# Fitting a minibinder to the loops of a bacterial protein

The surface that this binder covered was made of loops. It offered a nonpolar patch built around a phenylalanine and several prolines, bordered by arginines and an aspartate. The target was a chitobiase/beta-hexosaminidase C-terminal domain-containing protein from Alteromonadales.

Target sequence: MDSTGIQYRLPVPGGKIESGKLVTNVAFPGLEVQYSTDSGSSWVTWTKPVEVTSAELRTVSPDGKRFSRITSVK

Starting minibinder, 92 residues: SNSSSAAEEEKYLKNDGELMKELYPYFLKDAEENKKTDPKKVKEHKAAFIAMLEELIAEIEAFIKENPGASEELRKTLKETKAILKEVKAFN

Predicted starting complex, target first:
Amino acid sequence: MDSTGIQYRLPVPGGKIESGKLVTNVAFPGLEVQYSTDSGSSWVTWTKPVEVTSAELRTVSPDGKRFSRITSVK
Amino acid sequence: SNSSSAAEEEKYLKNDGELMKELYPYFLKDAEENKKTDPKKVKEHKAAFIAMLEELIAEIEAFIKENPGASEELRKTLKETKAILKEVKAFN
Repeated sequence: MDSTGIQYRLPVPGGKIESGKLVTNVAFPGLEVQYSTDSGSSWVTWTKPVEVTSAELRTVSPDGKRFSRITSVK
Repeated sequence: SNSSSAAEEEKYLKNDGELMKELYPYFLKDAEENKKTDPKKVKEHKAAFIAMLEELIAEIEAFIKENPGASEELRKTLKETKAILKEVKAFN
């Protein structure tokens, strides 16, 4: 059985492309937002607005082991 | 393929409990730093954490009701999660 019953506790990050730059937020301390521009093949920690045309986003727990569901922005 | 899903669900519920314990010190640090200068932010974070804690507690309680043989570890997780919830609700 491949059903794992995985529970996604972490909040999904907010995000938008504003004037060509990715801006993000998450409403809880200690979480990081990561973005991907290669369909999830690699993830970069978001720390400031970055020039991208689209991205996938997720939040990450402080120990780096837990992730939220992924959301997309254009 | 067939496998028991109760043991896997219990594992994920315990792992979610560890997540609550990991997040709690971050909530406290941020809340203490901002309670006077940005109480709206603290209120927002408090509400988000309470929601996560209550959702997990409800799921663990439902699991135990359906699986009375749930492990001592999961029952400890429930107790600890309730303790965190109590502290977060009482925070000022």

All structures and changes in binding described here came from computation, and none was measured.

In the starting model, two binder helices met the target. The binder's Leu23, Phe27, His45, Phe49 and Met52 gathered around target Phe28, while its Glu22 and Tyr26 lay against target Pro62. Binder Asp16, Glu55 and Glu59 formed salt bridges with target Arg9, and Asp16 also reached target Arg66. Each variant of the binder was made from, and compared with, the best design so far, called the parent sequence.

## Along the first helix

With Y12N/L23W/L56Q, the predicted result was far weaker binding. In the parent, Tyr12 had rested on target Ile6, Leu23 on target Phe28 and Pro62, and Leu56 on target Arg9. The variant could not be placed reliably on the target. Tryptophan may have been too bulky for the leucine's space, although the two polar replacements could also have cost packing.

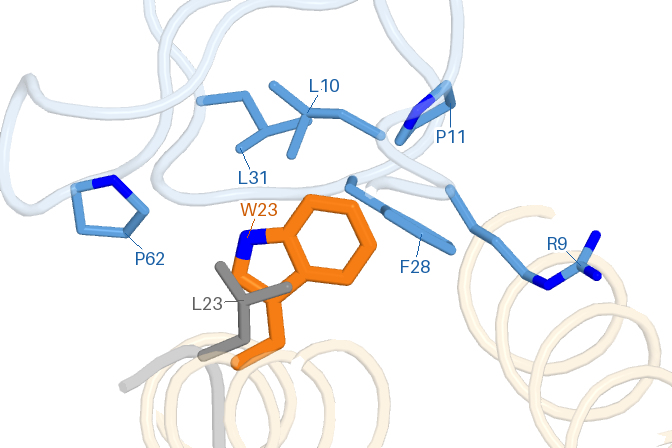
L23W near target Phe28, Leu31 and Pro62, with the old side chain gray, the new one orange and target residues blue, as in all the close-ups. Dashes in these pictures mark polar contacts in a single prediction; the text follows the consensus of the predictions, so the two can differ.

I read N15D as making little difference to predicted binding, and it was not kept. Binder Asn15 had made a backbone hydrogen bond with target Arg66, whereas the aspartate only grazed that residue. Putting an acid near an arginine did not by itself produce a salt bridge.

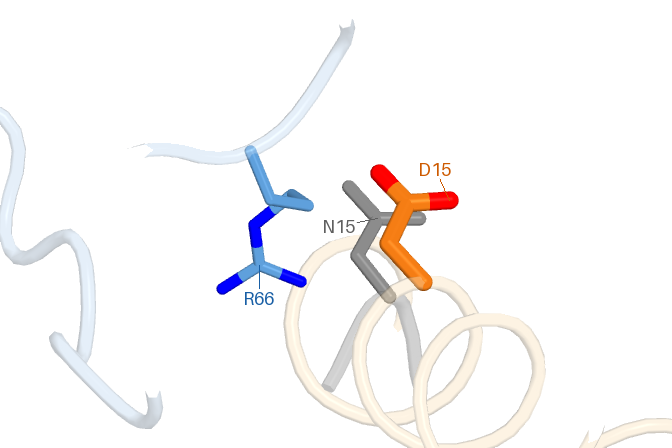
N15D beside target Arg66.

The binder bearing D30V was predicted to hold the target less well than the parent sequence. Both side chains lay against target Pro29, so the contacts did not explain the loss. A small polar residue may simply have suited this position better than a branched, nonpolar one.

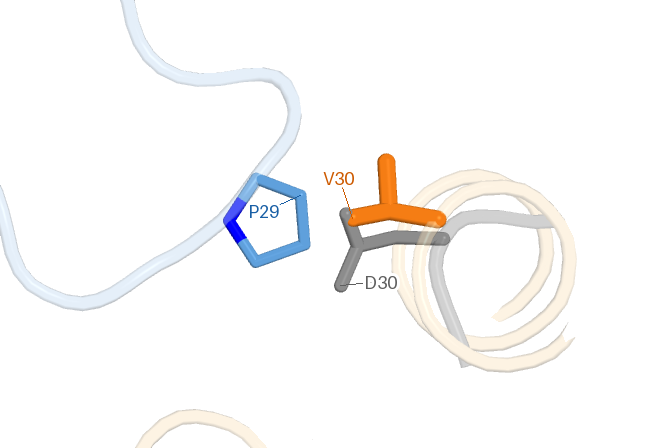
D30V beside target Pro29.

For S1I/D16W/F27W, the computed effect on binding was about neutral, and the parent stayed. Binder position 16 gave up its salt bridges to target Arg9 and Arg66, but the tryptophan lay against target Tyr8 and Arg9, and the binder's Tyr12, Asn15 and Leu19 also reached Tyr8. Binder Trp27 kept the contact with target Phe28, and position 1 made no lasting contact. New packing may have offset the lost charge pairing.

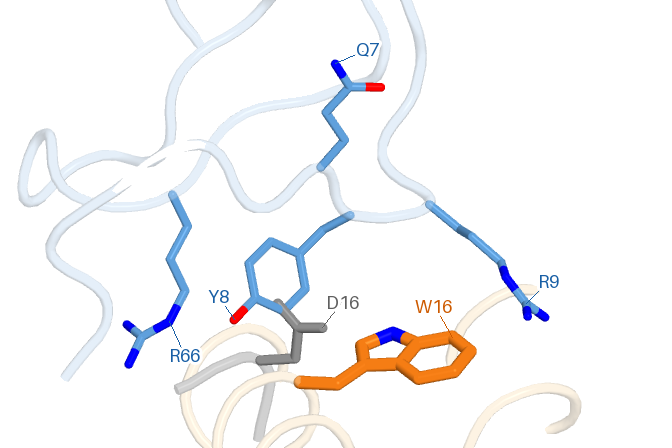
D16W among target Gln7, Tyr8, Arg9 and Arg66.

The story with S1G/N2Y/L13V/L23K was far weaker predicted binding, with no dependable bound arrangement. Binder positions 1 and 2 had not engaged the target steadily, and Leu13 had only brushed target Arg9. That made L23K the likeliest cause, since it put a charge where leucine had met target Phe28 and Pro62, but it was not tested alone.

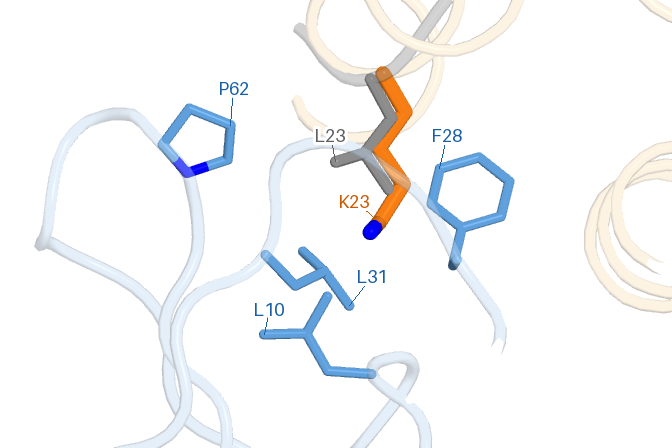
L23K, with the variant laid onto the parent's pose, near target Leu10, Phe28, Leu31 and Pro62.

## Around the target's Pro62 loop

As I see it, Y26D was a loss for predicted binding. Binder Tyr26 had spanned target Gly30 and Pro62, while the shorter aspartate reached only Gly30. Binder Glu22 also lost its hold on target Asp63, and binder Leu23 came away from Pro62. A small charged residue probably covered this nonpolar surface poorly.

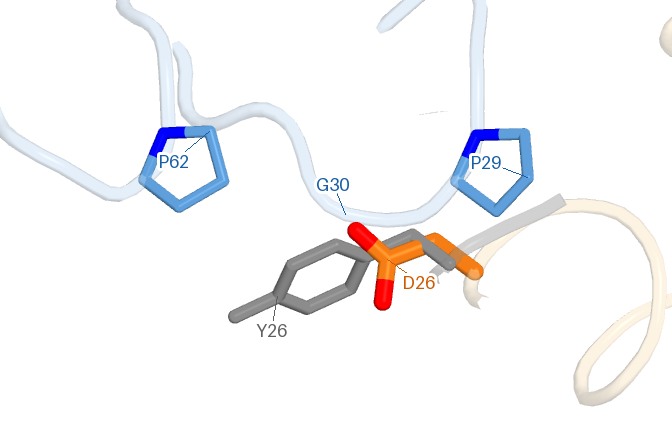
Y26D facing target Pro29, Gly30 and Pro62.

The binder carrying L19I/F27Y/E44K/E55L was expected to bind less well than its parent. Binder Ile19 left target Arg9 and Leu10 for Ser61 while staying against Arg66, and binder Leu55 could not replace the glutamate's salt bridge to Arg9. The binder's Tyr27 still met target Phe28, and its Lys44 had no stable partner. Weaker engagement of Arg9 was a plausible cause, though no change was isolated.

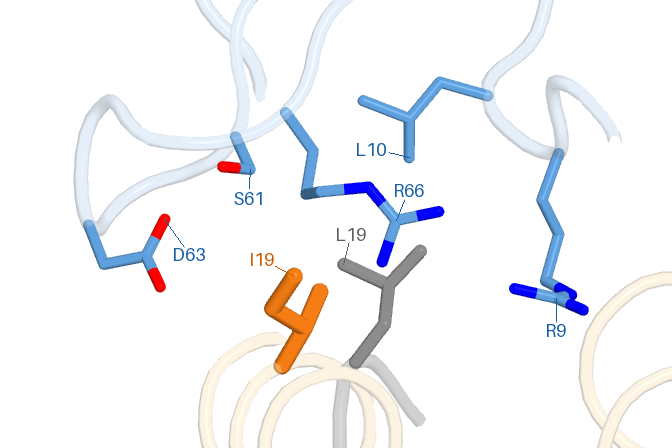
L19I among target Arg9, Leu10, Ser61 and Arg66.

For N15V/L19N/E22V/L23A, the predicted effect on binding was strongly unfavorable, and no convincing complex emerged. The original binder residues had formed a strip along the first helix that touched target Arg9, Leu10, Phe28, Pro62, Asp63 and Arg66. Making one leucine polar and shortening another probably removed much of its nonpolar surface.

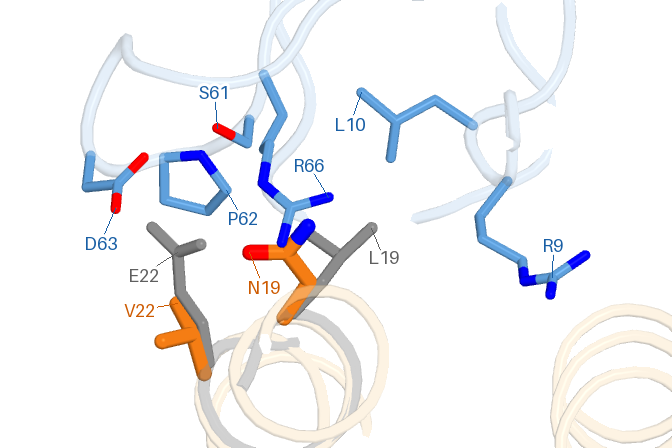
L19N/E22V, with the variant laid onto the parent's pose, near target Arg9, Leu10, Pro62, Asp63 and Arg66.

With E22L, the upshot was better predicted binding. Binder Glu22 had hydrogen-bonded to the backbone of target Asp63, but at the price of holding two negative charges close together. Leucine gave up that bond and still lay against target Pro62 and Asp63. Relief of the repulsion probably outweighed the lost bond, and this variant became the parent sequence.

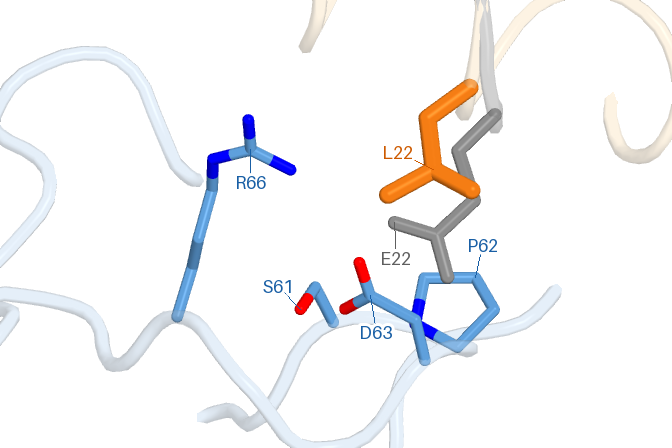
E22L beside target Ser61, Pro62, Asp63 and Arg66.

## The Phe28 patch and the start of the first helix

I count N15D/D30S/A48L as a gain for predicted binding, and all three changes were carried forward. On the binder's second helix, Ala48 had scarcely reached target Ala27, whereas leucine covered target Pro11, Ala27 and Phe28. Binder Ser30 stayed against target Pro29. Binder position 15 lost its hydrogen bond to target Arg66, while neighboring Asp16 gained a salt bridge to it. The added nonpolar contact at position 48 was an attractive explanation, especially as N15D had earlier been neutral, but the credit could not be assigned.

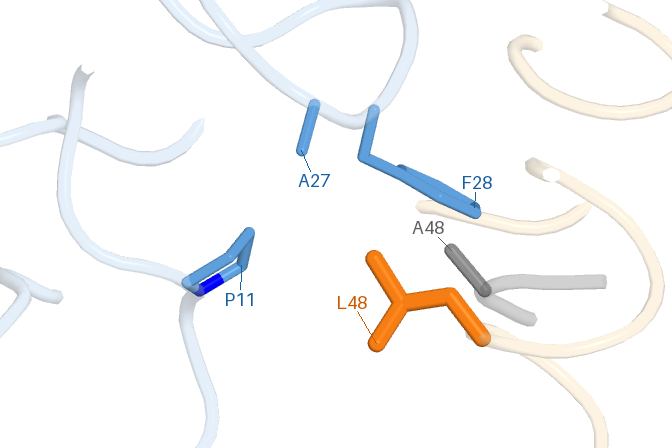
A48L beside target Pro11, Ala27 and Phe28.

The binder bearing Y12M was predicted to stick about as well as the parent sequence, which was retained. Binder Tyr12, by then resting on target Gly5, gave way to a methionine against target Gln7, and binder Glu59 gained a hydrogen bond to Gln7. The exchange appeared to be roughly even.

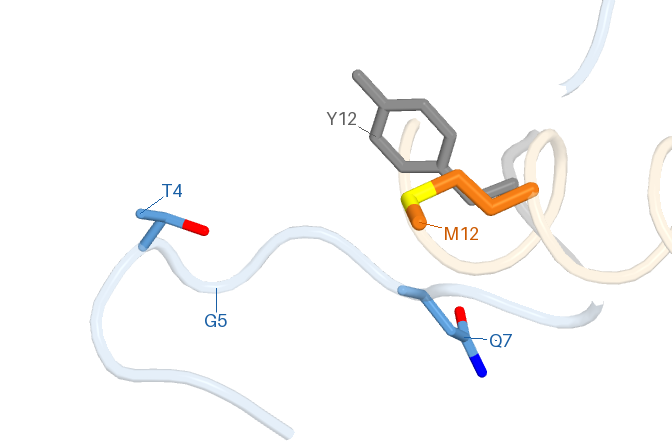
Y12M near target Thr4, Gly5 and Gln7.

For Y12M/K14L/Y26L/D38N, the computed effect on binding was favorable, and the variant became the parent. Binder Leu26 kept the tyrosine's contacts with target Gly30 and Pro62, which aspartate had only partly done, suggesting that the site needed nonpolar bulk but no aromatic ring. Binder Met12 again met target Gln7, while positions 14 and 38 had no regular target contact before or after. The contacts did not reveal which change produced the gain.

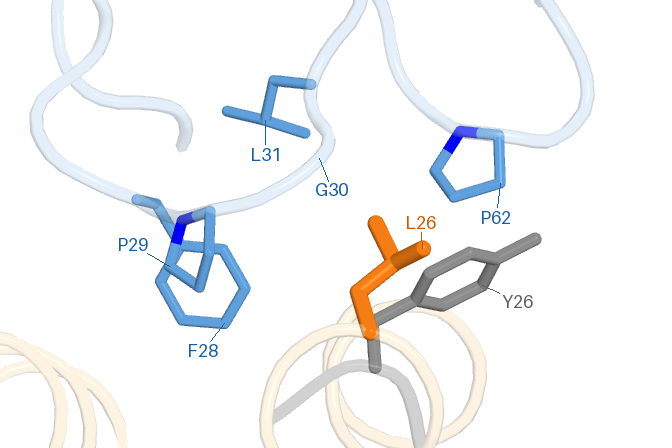
Y26L among target Phe28, Pro29, Gly30, Leu31 and Pro62.

The story with K11A was stronger predicted binding, and the change was kept. Neither residue at binder position 11 touched the target steadily, so the effect was presumably indirect. Binder Asp15 took over from Asp16 in the salt bridge with target Arg66, and the binder's Leu19 and Leu26 reached target Gln7 and Leu31, respectively. Alanine may have steadied the helix, or removing a positive charge may have eased the approach to the target's arginines.

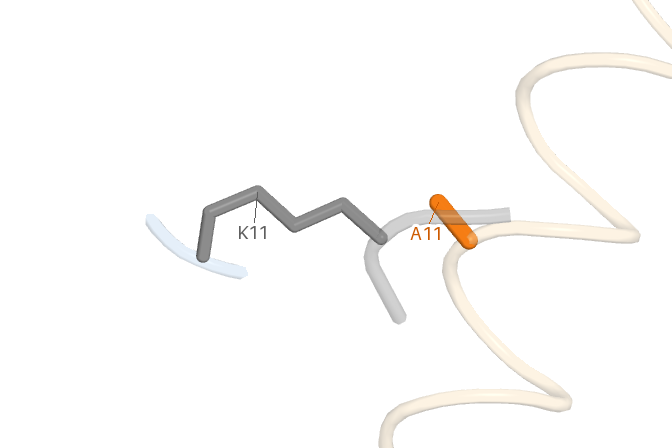
K11A on the binder, with no target residue close enough to be drawn.

To my eye, L23I/F27K/L48F was a large loss for predicted binding. The binder's Leu23 and Leu48 had both pressed on target Phe28, with its Phe27 at the fringe of that patch, and the variant found no reliable placement. Altered branching, a new charge or a bulky ring could each have disturbed the fit. Like the earlier variants that lacked a credible complex, this one replaced Leu23.

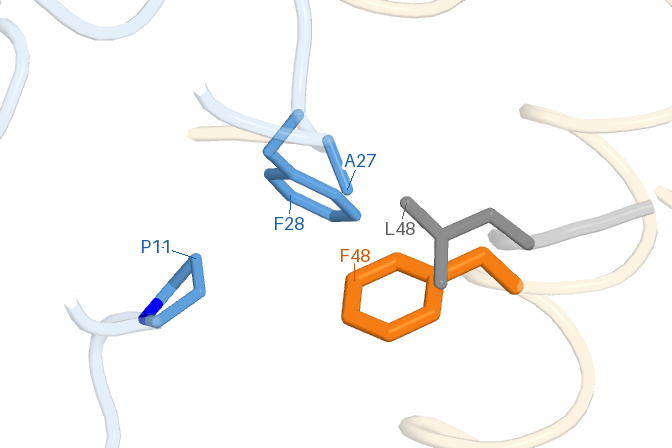
L48F near target Pro11, Ala27 and Phe28.

## The target's arginines and the surface beside them

The binder carrying E55K was predicted to hold the target far less well than the parent sequence. Binder Glu55 had formed a salt bridge with target Arg9, and lysine put a positive charge beside that arginine instead. The binder's Asp16 and Leu19 also lost contact with target Gln7. As a single change, this was the clearest evidence that Arg9 favored an acidic partner here.

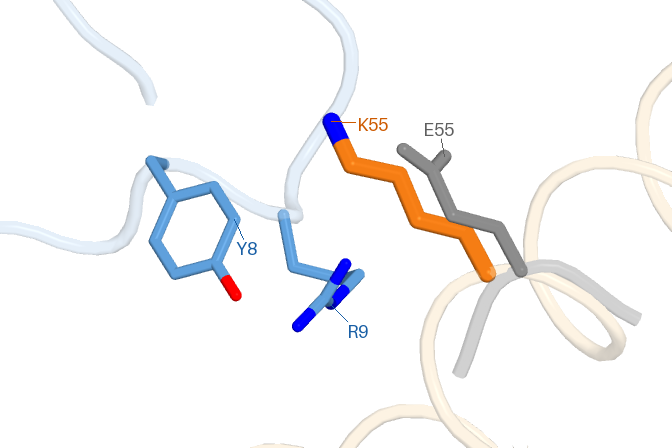
E55K beside target Tyr8 and Arg9.

For L14K/D16N/L22S, the modelled effect on binding was strongly unfavorable. Binder Asn16 touched target Tyr8 and hydrogen-bonded to the backbone of target Arg9, but lacked the aspartate's salt bridge to Arg9 and its bond to target Gln7. Binder Ser22 kept target Pro62 but lost Asp63, and position 14 remained without a steady partner. Since an earlier variant containing D16W had been tolerated, the lost charge may have mattered mainly in combination with reduced packing.

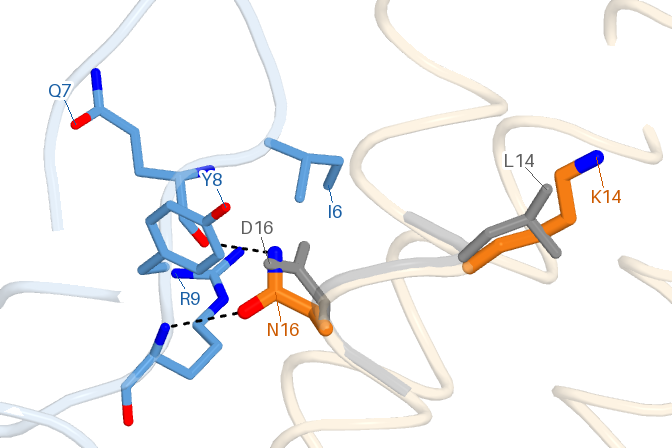
D16N/L14K, with the old binder laid onto the new pose, near target Ile6, Gln7, Tyr8 and Arg9.

With L48Y, predicted binding came out about the same, and leucine stayed. The tyrosine kept target Ala27 and Phe28 and added Pro11, but binder Met20 lost contact with target Arg9, as did binder Met52 with Phe28. The larger ring seemed to gain about as much as it cost elsewhere.

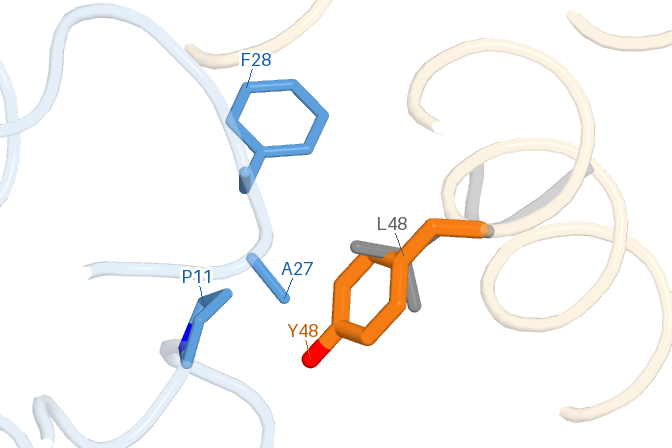
L48Y beside target Pro11, Ala27 and Phe28.

I read D15E as a loss for predicted binding, and it was not kept. Binder Asp15 had formed a salt bridge with target Arg66, whereas glutamate made a backbone hydrogen bond instead. Binder Asp16 picked up Arg66 but let go of target Gln7, and the binder's Leu19 and Leu26 lost target Gln7 and Leu31. The charge was unchanged, so the longer side chain probably fitted the local geometry less well.

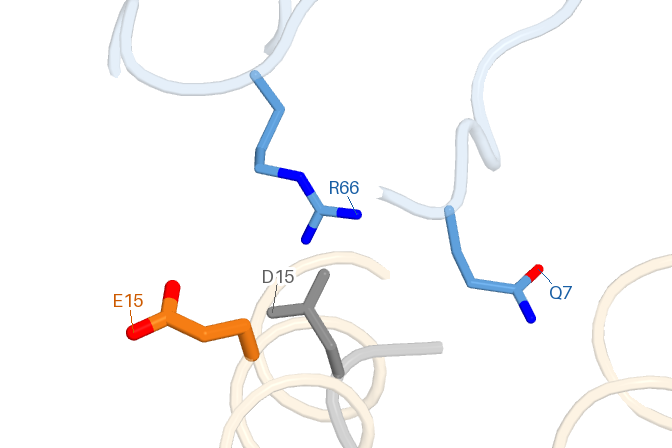
D15E near target Gln7 and Arg66.

## The whole interface

The best design overall carried K11A/Y12M/K14L/N15D/E22L/Y26L/D30S/D38N/A48L. It was predicted to bind far better than the starting design, and its interface was modelled with confidence.

Final sequence: SNSSSAAEEEAMLLDDGELMKLLYPLFLKSAEENKKTNPKKVKEHKALFIAMLEELIAEIEAFIKENPGASEELRKTLKETKAILKEVKAFN

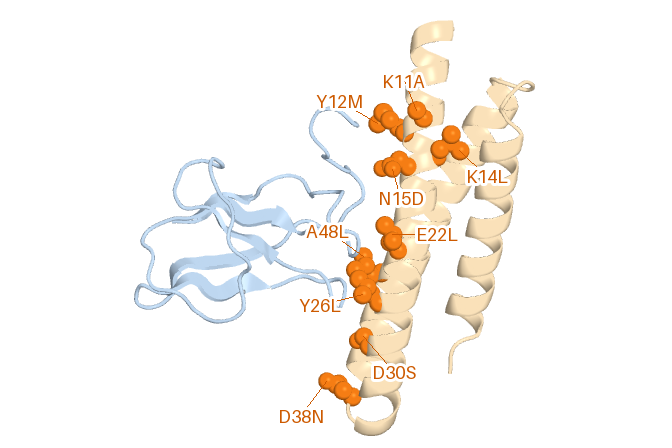
The whole final complex, with the target pale blue, the binder pale orange and side chains that differ from the start as orange spheres.

The predictions favored a nonpolar binder face over target Phe28 and Pro62, formed by Leu22, Leu23, Leu26, Leu48, Phe49 and Met52, with binder Leu19 extending it toward target Arg9 and Leu10. Binder position 22 did better with leucine than with an acid beside target Asp63, and positions 26 and 48 each accepted leucine or tyrosine. Leucine was the safest choice at position 23, since every variant replacing it fared far worse, although always alongside other changes.

Around that face, the predictions favored acids facing the arginines: binder Asp16, Glu55 and Glu59 at target Arg9, and binder Asp15 at target Arg66. Away from direct contact, they preferred alanine to lysine at binder position 11. The binder changes they argued against most directly were a positive charge at position 55, aspartate at 26, valine at 30, and lengthening the aspartate at 15 once its salt bridge had formed.